The target is an S24 family peptidase from Enterobacterales, and the chain used here may be only one domain of the full protein. The S24 family includes LexA-like repressors, which cut themselves.

Target sequence: MLNVALSAGSGSCELEESSEYALAFRRYYLHKMGVPEKAAKLVKVRGQSMEPTLHDGDVVGVNTLDTTIRDGKTYAICQSDLLRVKTLIATPSSVIIRSINRDEYPDEVIDRETFKKNVTVIGRVFWSSHSW

The site is built around a target strand running from Tyr21 to Arg26. Beside it lie a second strand region from Ala40 to Lys44, along with Val59 and Trp127. A loop from Glu16 to Glu20 borders one end, and helical residues Arg27, Tyr29, Leu30 and Glu37 border the other. The surface is therefore mixed: greasy and aromatic side chains in the middle, acidic residues in the loop, and positive charge at Arg26, Arg27, Lys41 and Lys44.

The binder is a 63-residue minibinder.

Starting binder sequence: DEEEEGPYIIIDFNGNSFDASAEELAPYLEAFDANAPAVRISREELRRLREEYRRRRRRRRRR

Here is the predicted structure of the unmutated complex.
């Protein structure tokens, strides 16, 4: 899905071929959400780890200029060449990668050096196709 | 300057974006919830919208 941000990161997340479609956003909405138009990227959710909030095949909008971890917010990340959508929590010594579907997908606790080395924060999710 | 930019931003899955007018999106606006921030644009329509955008830029250059 996300093909551009990966050239700069520590890992190479697989670009999904082809998006066969696009999304039209209201300009006003992007401005209201504080998202620069050129920084908005689309990412497709894979798997069940963010259920019930996000389902496999859902699309999220990501602000690629918003890469600082704010506890409890949702981010697109590139981890070991995998594009993932997860909740992040930063502690002094670690980063917690959290799935909403916690019963089946436990927290991954990664020390800060390992996180910095192996994970790229692509940006914060500002929109999703799942209806609110 | 703002008058040359449409009120919608088309974003594809390849990191590209460009603006579009309400008239250019008319086929989708009938289904577009007034409160919804986004609507899906098919591949065929994406090609059309991108060509219209390119034409607008060429017309501006000829001035």
């Amino acid at each position: 899905m996300l093909n551009v941000a990966l050239s700069a990161g520590s890992g190479s997340c697989e670009l999904e071929e082809s998006s066969e479609y696009a999304l039209a956003f209201r300009r006003y909405y992007l401005h209201k959400m504080g998202v620069p138009e050129k920084a908005a990227k689309l990412v497709k959710v894979r798997g069940q780890s963010m259920e019930p909030t996000l389902h496999d095949g859902d699309v999220v909008g990501v602000n690629t200029l918003d890469t600082t971890i704010r506890d409890g917010k949702t981010y697109a990340i590139c981890q070991s060449d995998l594009l993932r959508v997860k909740t992040l929590i930063a502690t002094p010594s670690s980063v917690i990668i959290r799935s909403i579907n916690r019963d089946e997908y436990p927290d991954e606790v990664i020390d800060r050096e390992t996180f910095k080395k192996n994970v790229t924060v692509i940006g914060r999710v500002f929109w999703s196709s799942h209806s609110w | 300057d703002e008058e040359e930019e449409g009120p919608y931003i088309i974003i594809d899955f390849n990191g590209n974006s460009f603006d579009a007018s309400a008239e250019e999106l008319a086929p989708y606006l009938e289904a577009f919830d007034a409160n919804a921030p986004a609507v899906r644009i098919s591949r065929e329509e994406l090609r059309r919208l991108r060509e219209e955008y390119r034409r607008r830029r060429r017309r501006r250059r000829r001035r």

In its modelled pose, two binder strands do much of the work. Strand 1 (Tyr8 to Ile11) pairs with target Leu23 and Phe25 through its backbone, and strand 3 (Ala38 to Ile41) does the same with target Ala22 and Ala24. Binder Glu5 forms a salt bridge with target Arg27, and binder Phe13 sits among target Tyr21, Leu42 and Val59.

Every pose and every comparison below comes from a structure prediction model; they are reasonable guesses, and nothing has been measured. Each design is compared with the running best, which at first is the starting binder.

For the binder carrying I41V + R43E, the association with the target is predicted to be on par with the running best, which stays in place. Position 41 is in strand 3 and position 43 opens helix 2. Ile41 packs on target Ala22 and Ala24; Val41 loses that packing but keeps its backbone hydrogen bond to Ala22. Arg43 both packs on target Glu20 and bonds to it through the backbone, while Glu43 keeps only packing, now on Ser19 and Glu20. Valine is still hydrophobic, which may be why so little changes.

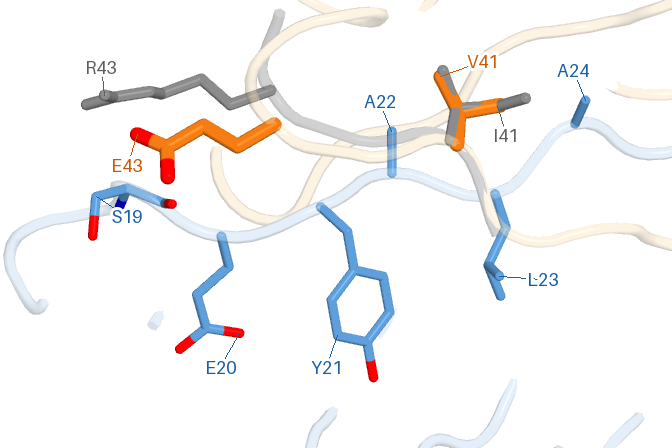
Close-up of I41V + R43E, with the old side chains in gray, the new ones in orange and target residues Ser19 to Ala24 in blue. Throughout, dashed lines are the polar contacts of just the one model drawn; the text follows the consensus of the predictions, so the two can differ.

The E5R variant is predicted to show binding on par with the running best, so it is not carried forward. Position 5 is in the loop before strand 1. Glu5 pairs its negative charge with target Arg27; Arg5 puts positive against positive and nearly loses touch with that residue. In the new pose, however, binder Asp19 forms a salt bridge with Arg27, which may make up for the loss.

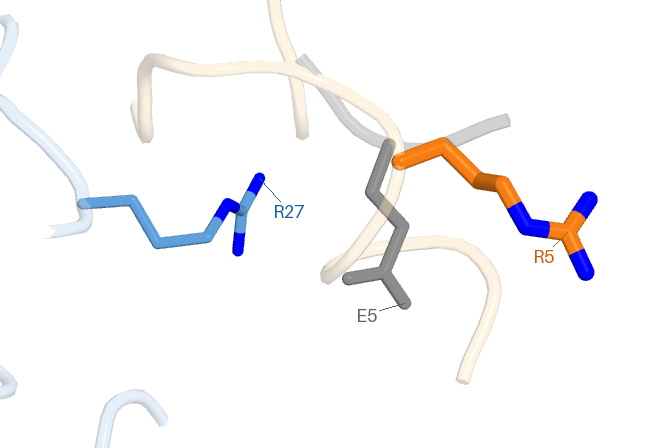
Close-up of E5R beside target Arg27.

Carrying L25W + A38R, the binder is predicted to be a far weaker binder than the running best, and both changes are dropped. Residue 25 is in helix 1, at the edge of the interface, and residue 38 is at the start of strand 3. Trp25 gains packing on target Ala24. Ala38 rests on target Phe25 and Trp127, whereas Arg38 keeps only Trp127. A long charged side chain may fit poorly in this aromatic corner, but the pair doesn't show which change does the damage.

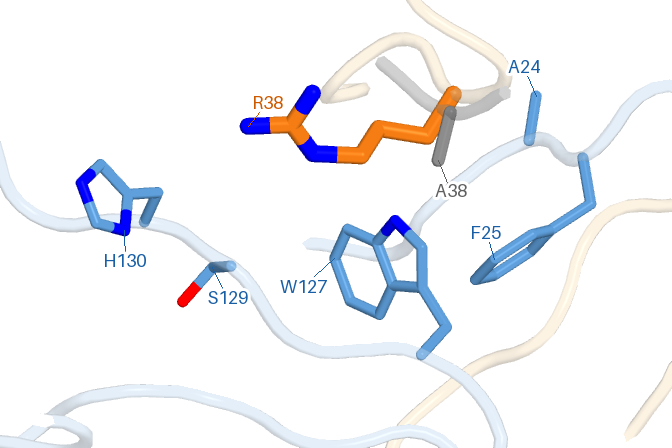
Close-up of A38R, with target residues Ala24, Phe25, Trp127, Ser129 and His130.

When D12I + G15L is applied, contact with the target is predicted to weaken severely; the running best is unchanged. Both positions are in the loop after strand 1. Asp12 lies at the margin of target Ala22 and Leu42, and Gly15 bonds through its backbone to target Lys41. With both replaced, the model no longer settles on a reliable placement for the binder, so there are no new contacts to interpret. Two added greasy side chains in an exposed loop may disturb it, though neither is tested alone here.

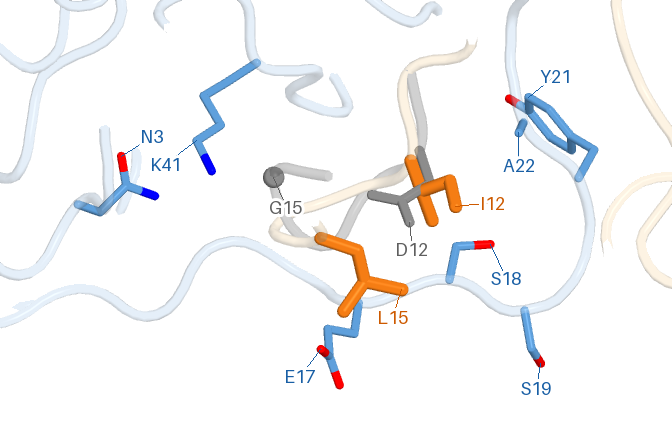
Close-up of D12I + G15L, with target residues including Ser18, Ser19, Tyr21, Ala22 and Lys41.

For the binder carrying F13L, the association with the target is predicted to be on par with the running best, and Phe13 stays. This loop residue packs on target Tyr21, Leu42 and Val59. Leu13 holds on to Tyr21 and Leu42, exchanges Val59 for Val43 and gains a backbone hydrogen bond with Tyr21. Binder Arg43 loses its backbone bond to Glu20 in the same pose. The likely common thread is that both side chains are large and hydrophobic.

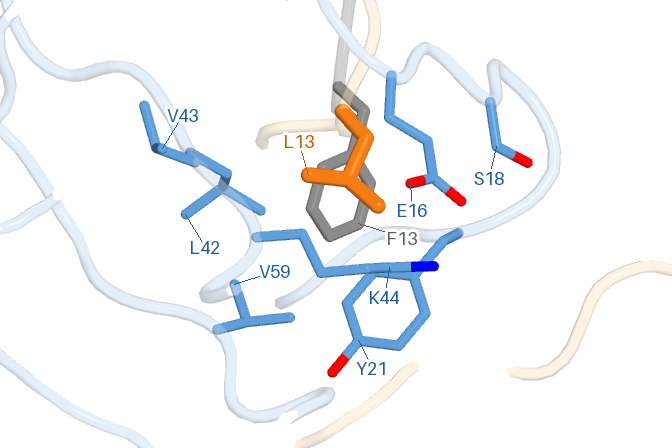
Close-up of F13L among target residues Tyr21, Leu42, Val43 and Val59.

The A38Y variant is predicted to show binding on par with the running best, so Ala38 remains. Tyr38 keeps the packing on target Phe25 and Trp127 and extends it to Leu23. Elsewhere, binder Glu5 no longer packs on Arg27 and binder Ile11 leaves Ala40. An aromatic ring appears to be accepted next to these aromatic residues, but the extra contact brings no predicted gain.

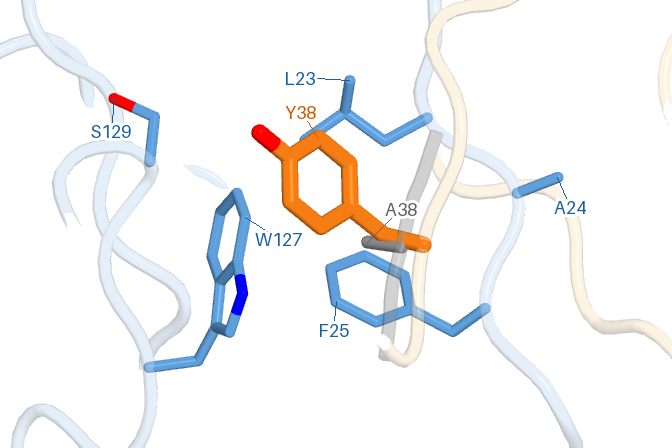
Close-up of A38Y near target Leu23, Phe25 and Trp127.

Carrying G15Y, the binder is predicted to be no different a binder from the running best, which is kept. Tyr15 retains the backbone hydrogen bond to target Lys41 that Gly15 makes, and its new side chain packs on Glu14 and Lys41. So this loop position can apparently take a bulky residue on its own. That makes size at position 15 a less likely sole cause of the collapse seen with D12I + G15L, although leucine and tyrosine are not equivalent.

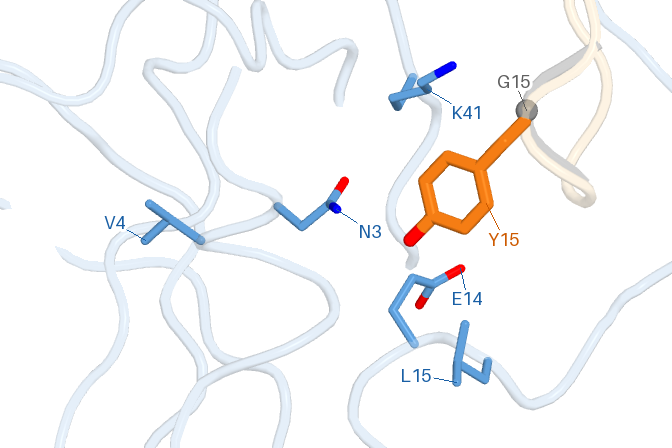
Close-up of G15Y, with target residues including Glu14 and Lys41.

When V39E is applied, contact with the target is predicted to persist unchanged, and the running best stays as it is. Position 39 is in the middle of strand 3, and its link to the target is a backbone hydrogen bond with Ala24. Glu39 makes the same bond. Since the side chain has no recorded contact before or after, swapping a greasy one for a charged one probably matters little to the interface.

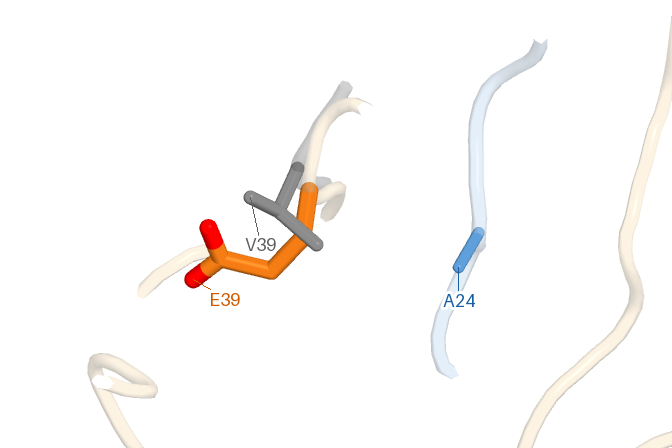
Close-up of V39E beside target Ala24.

For the binder carrying I9V, the association with the target is predicted to be on par with the running best, and Ile9 is retained. Position 9, in strand 1, pairs by backbone with target Phe25 while its side chain packs on Arg27, Leu30 and Glu37. Val9 preserves all of this. The two side chains are similar in shape and both hydrophobic, which fits the even result.

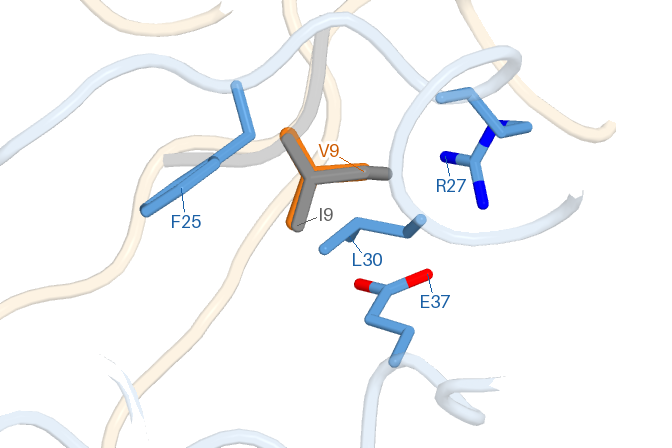
Close-up of I9V with target Phe25, Arg27, Leu30 and Glu37.

The I9L + D19T variant is predicted to bind more strongly than the running best, and it becomes the new running best. Leu9 keeps the backbone pairing with target Phe25 and the packing on Leu30 and Glu37, but gives up Arg27. Thr19, in strand 2, now packs on Arg27, which Asp19 hardly meets. Binder Glu5 loses its packing on Arg27 as well. The small, uncharged threonine may share the space around Arg27 with leucine comfortably, but the two changes arrive together and neither can claim the predicted gain.

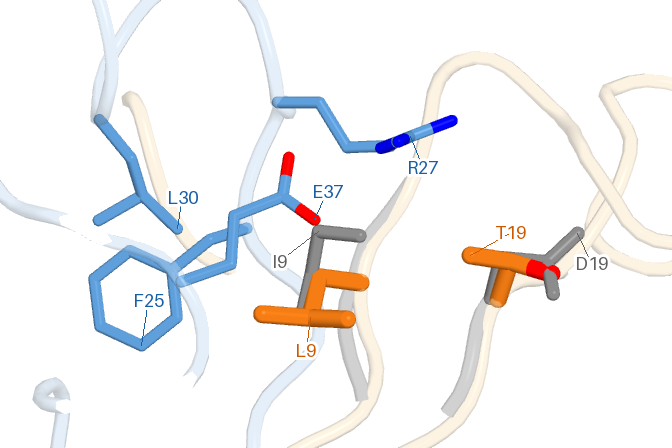
Close-up of I9L + D19T with target Phe25, Arg27, Leu30 and Glu37.

Carrying G6E + F32N, the binder is predicted to be no different a binder from the running best, so Gly6 and Phe32 stay. Glu6, in the loop before strand 1, keeps the backbone hydrogen bond to target Arg27. In helix 1, Phe32 packs on Ala24 and Arg26, while the smaller, polar Asn32 has no steady contact. Binder Glu3 now packs on Arg27 and binder Ala34 bonds through its backbone to Arg26, and these gains may offset the loss.

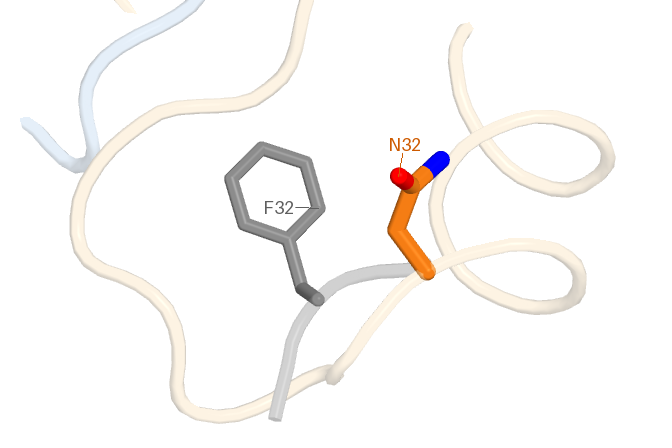
Close-up of F32N, with the old binder laid onto the new pose and no target residue near enough to be drawn.

When G6P is applied, contact with the target is predicted to persist unchanged, and the running best is not replaced. Pro6 makes the same backbone hydrogen bond to target Arg27 as Gly6. Glutamate also keeps this bond in the previous design, so the contact seems to depend little on the side chain at position 6.

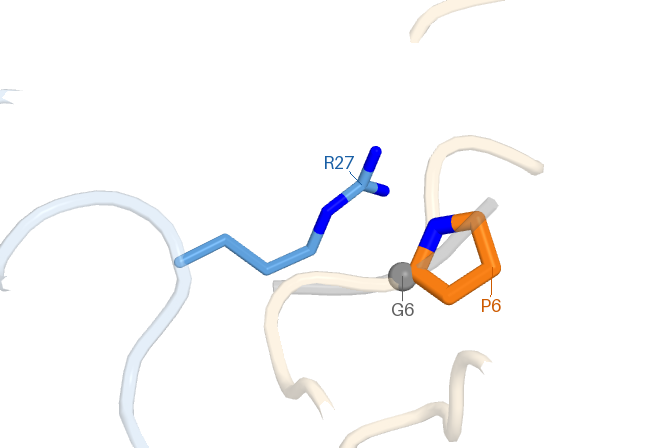
Close-up of G6P beside target Arg27.

For the binder carrying R43E, the association with the target is predicted to be on par with the running best, and Arg43 is kept. Here the change stands alone. Glu43 retains both the backbone hydrogen bond and the packing on target Glu20, and adds packing on Ser19. Placing an acid beside an acid might be expected to cost something, yet no cost is predicted; charge at this position seems to carry little weight.

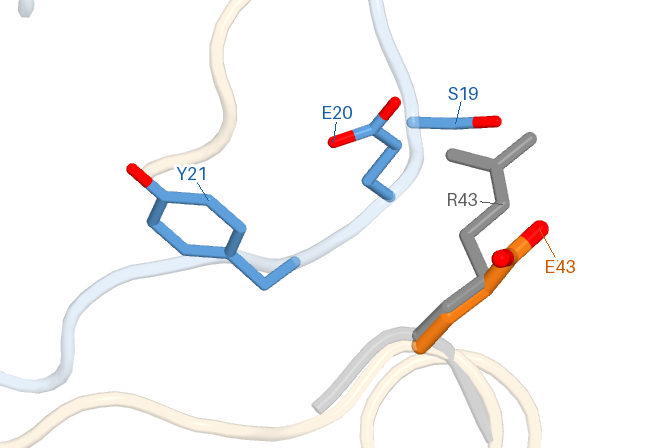
Close-up of R43E with target Ser19, Glu20 and Tyr21.

The N35G variant is predicted to bind more strongly than the running best, and it is carried forward as the new one. Position 35 is in the loop between helix 1 and strand 3, and neither Asn35 nor Gly35 has a steady contact with the target. The one recorded difference is a loss: binder Pro37 no longer bonds by backbone to Arg26. The contacts therefore don't explain the predicted gain. Glycine is the most flexible residue, so an easier loop is one possibility.

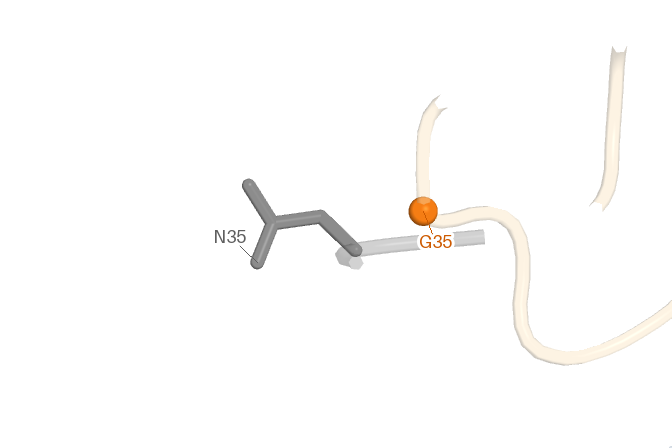
Close-up of N35G, where no target residue is near enough to be drawn.

Carrying G6P + I41V, the binder is predicted to be no different a binder from the running best, which remains. Pro6 again keeps the backbone bond to target Arg27. Val41 again gives up the packing on Ala22 and Ala24 but holds its backbone bond with Ala22, while binder Leu25 moves onto Ala24. A slightly smaller hydrophobic residue appears to be enough at position 41.

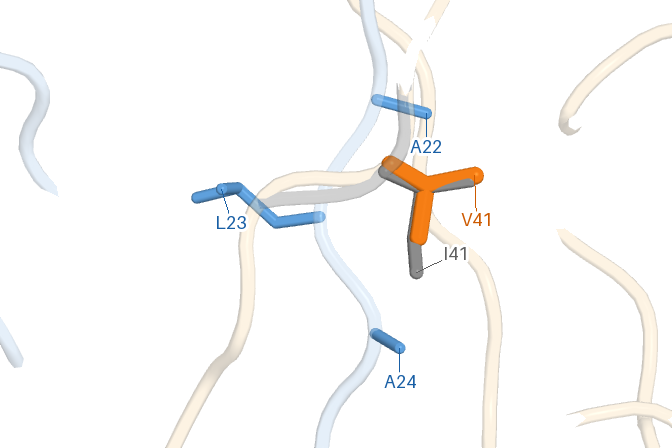
Close-up of I41V with target Ala22, Leu23 and Ala24.

When L9G + S42P is applied, contact with the target is predicted to weaken, and the running best keeps Leu9 and Ser42. Gly9 still pairs by backbone with target Phe25 but has no side chain to place on Leu30 and Glu37. Position 42, in the loop after strand 3, only grazes Glu20 and Tyr21 with either residue. Binder Ile41 also loses its packing on Ala22. The missing hydrophobic side chain at position 9 is the likelier reason, though the pair doesn't prove it.

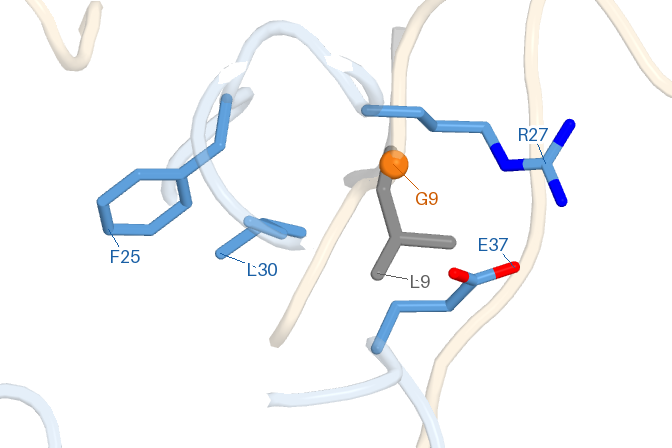
Close-up of L9G with target Phe25, Arg27, Leu30 and Glu37.

For the binder carrying A34P, the association with the target is predicted to be disfavored relative to the running best, and Ala34 stays. Position 34 is near the end of helix 1. Ala34 has no steady contact, whereas Pro34 gains a backbone hydrogen bond to target Arg26, and binder Pro37 gains one too. Meanwhile, binder Phe32 loses its packing on Ala24 and Phe25. Proline's rigidity may disturb the end of the helix, at a price the new bonds don't cover.

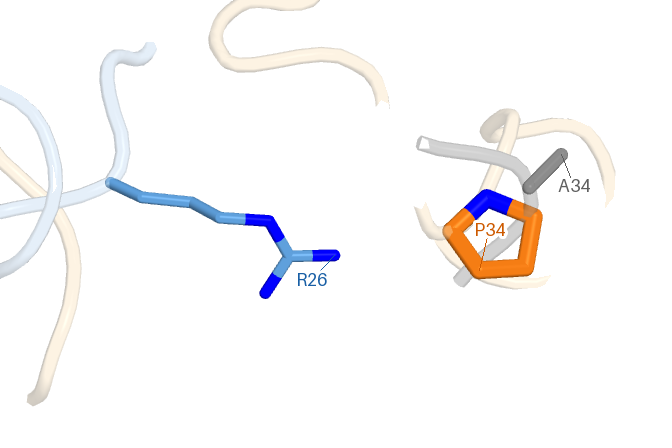
Close-up of A34P beside target Arg26.

The P7A variant is predicted to show binding on par with the running best, so Pro7 remains. Position 7 leads into strand 1 and meets target Arg27 through a backbone hydrogen bond, which Ala7 keeps. As at position 6, the backbone seems to matter more than the side chain.

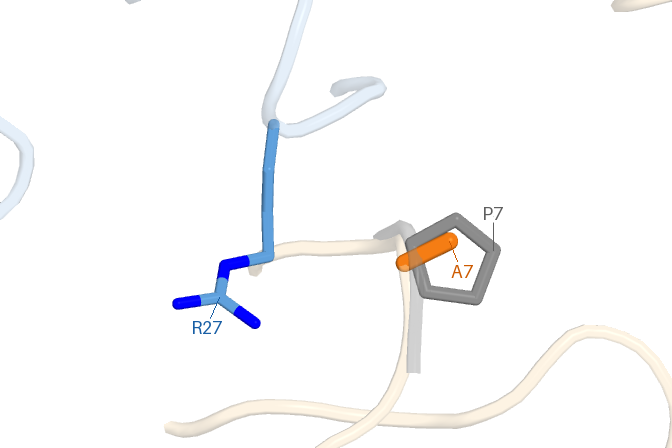
Close-up of P7A beside target Arg27.

Carrying A38L + R40W, the binder is predicted to be a far weaker binder than the running best, and neither change is kept. Both residues are in strand 3. Leu38 keeps target Phe25 and Trp127 and adds Leu23; Trp40 keeps Tyr21 and adds Leu23 and Val59. Elsewhere, binder Glu5 loses its salt bridge with Arg27 and binder Pro37 loses its packing on Trp127. Those losses may contribute, but they hardly account for so large a drop, and the pair leaves open which change is to blame.

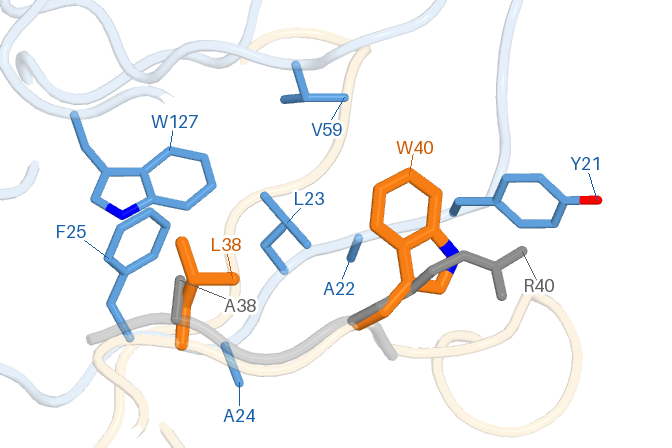
Close-up of A38L + R40W with target residues including Tyr21, Leu23, Phe25, Val59 and Trp127.

The overall best design is thus the starting binder with I9L, D19T and N35G, and it is predicted to bind better than the start.

Final binder sequence: DEEEEGPYLIIDFNGNSFTASAEELAPYLEAFDAGAPAVRISREELRRLREEYRRRRRRRRRR

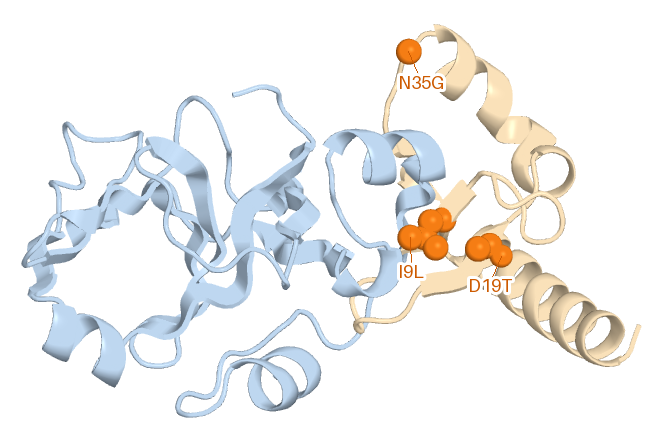
The whole final complex, with the target in pale blue, the binder in pale orange and the side chains that differ from the start as orange spheres.

What the predictions favor for this target is, first, a binder that lines its strands up with the target strand from Ala22 to Phe25. Positions 9 and 11 in strand 1, and 39 and 41 in strand 3, carry that pairing through the backbone. Position 9 also seems to need a hydrophobic side chain for Leu30 and Glu37: isoleucine and valine are predicted to do equally well, leucine is part of a better pair, and glycine is part of a worse one. Position 41 accepts isoleucine or valine, and position 39 even tolerates glutamate.

Position 13 favors a large hydrophobic residue, phenylalanine or leucine, against Tyr21 and Leu42. Position 38, facing Phe25 and Trp127, takes alanine or tyrosine; arginine and leucine appear there only in pairs that are predicted to fare much worse, so both call for caution. Binder Tyr8, Ile10, Ile11, Pro37 and Leu46 also touch the target in the final model, but they are never varied, so their importance is untested.

Around Arg27, an acid at position 5 makes chemical sense, although arginine there carries no predicted cost in the starting binder, where Asp19 can step in. Threonine at position 19 is seen to help only as part of a pair with Leu9. Positions 6 and 7 are forgiving as long as the backbone bonds to Arg27 remain, and position 43 accepts either charge.

Away from direct contact, the loop and helix end still matter: the predictions favor glycine at position 35 and disfavor proline at position 34. Position 15 tolerates tyrosine, but D12I + G15L together should be avoided, as should L25W + A38R and A38L + R40W. More contact is not a dependable guide, since some changes add packing and are still predicted to bind worse.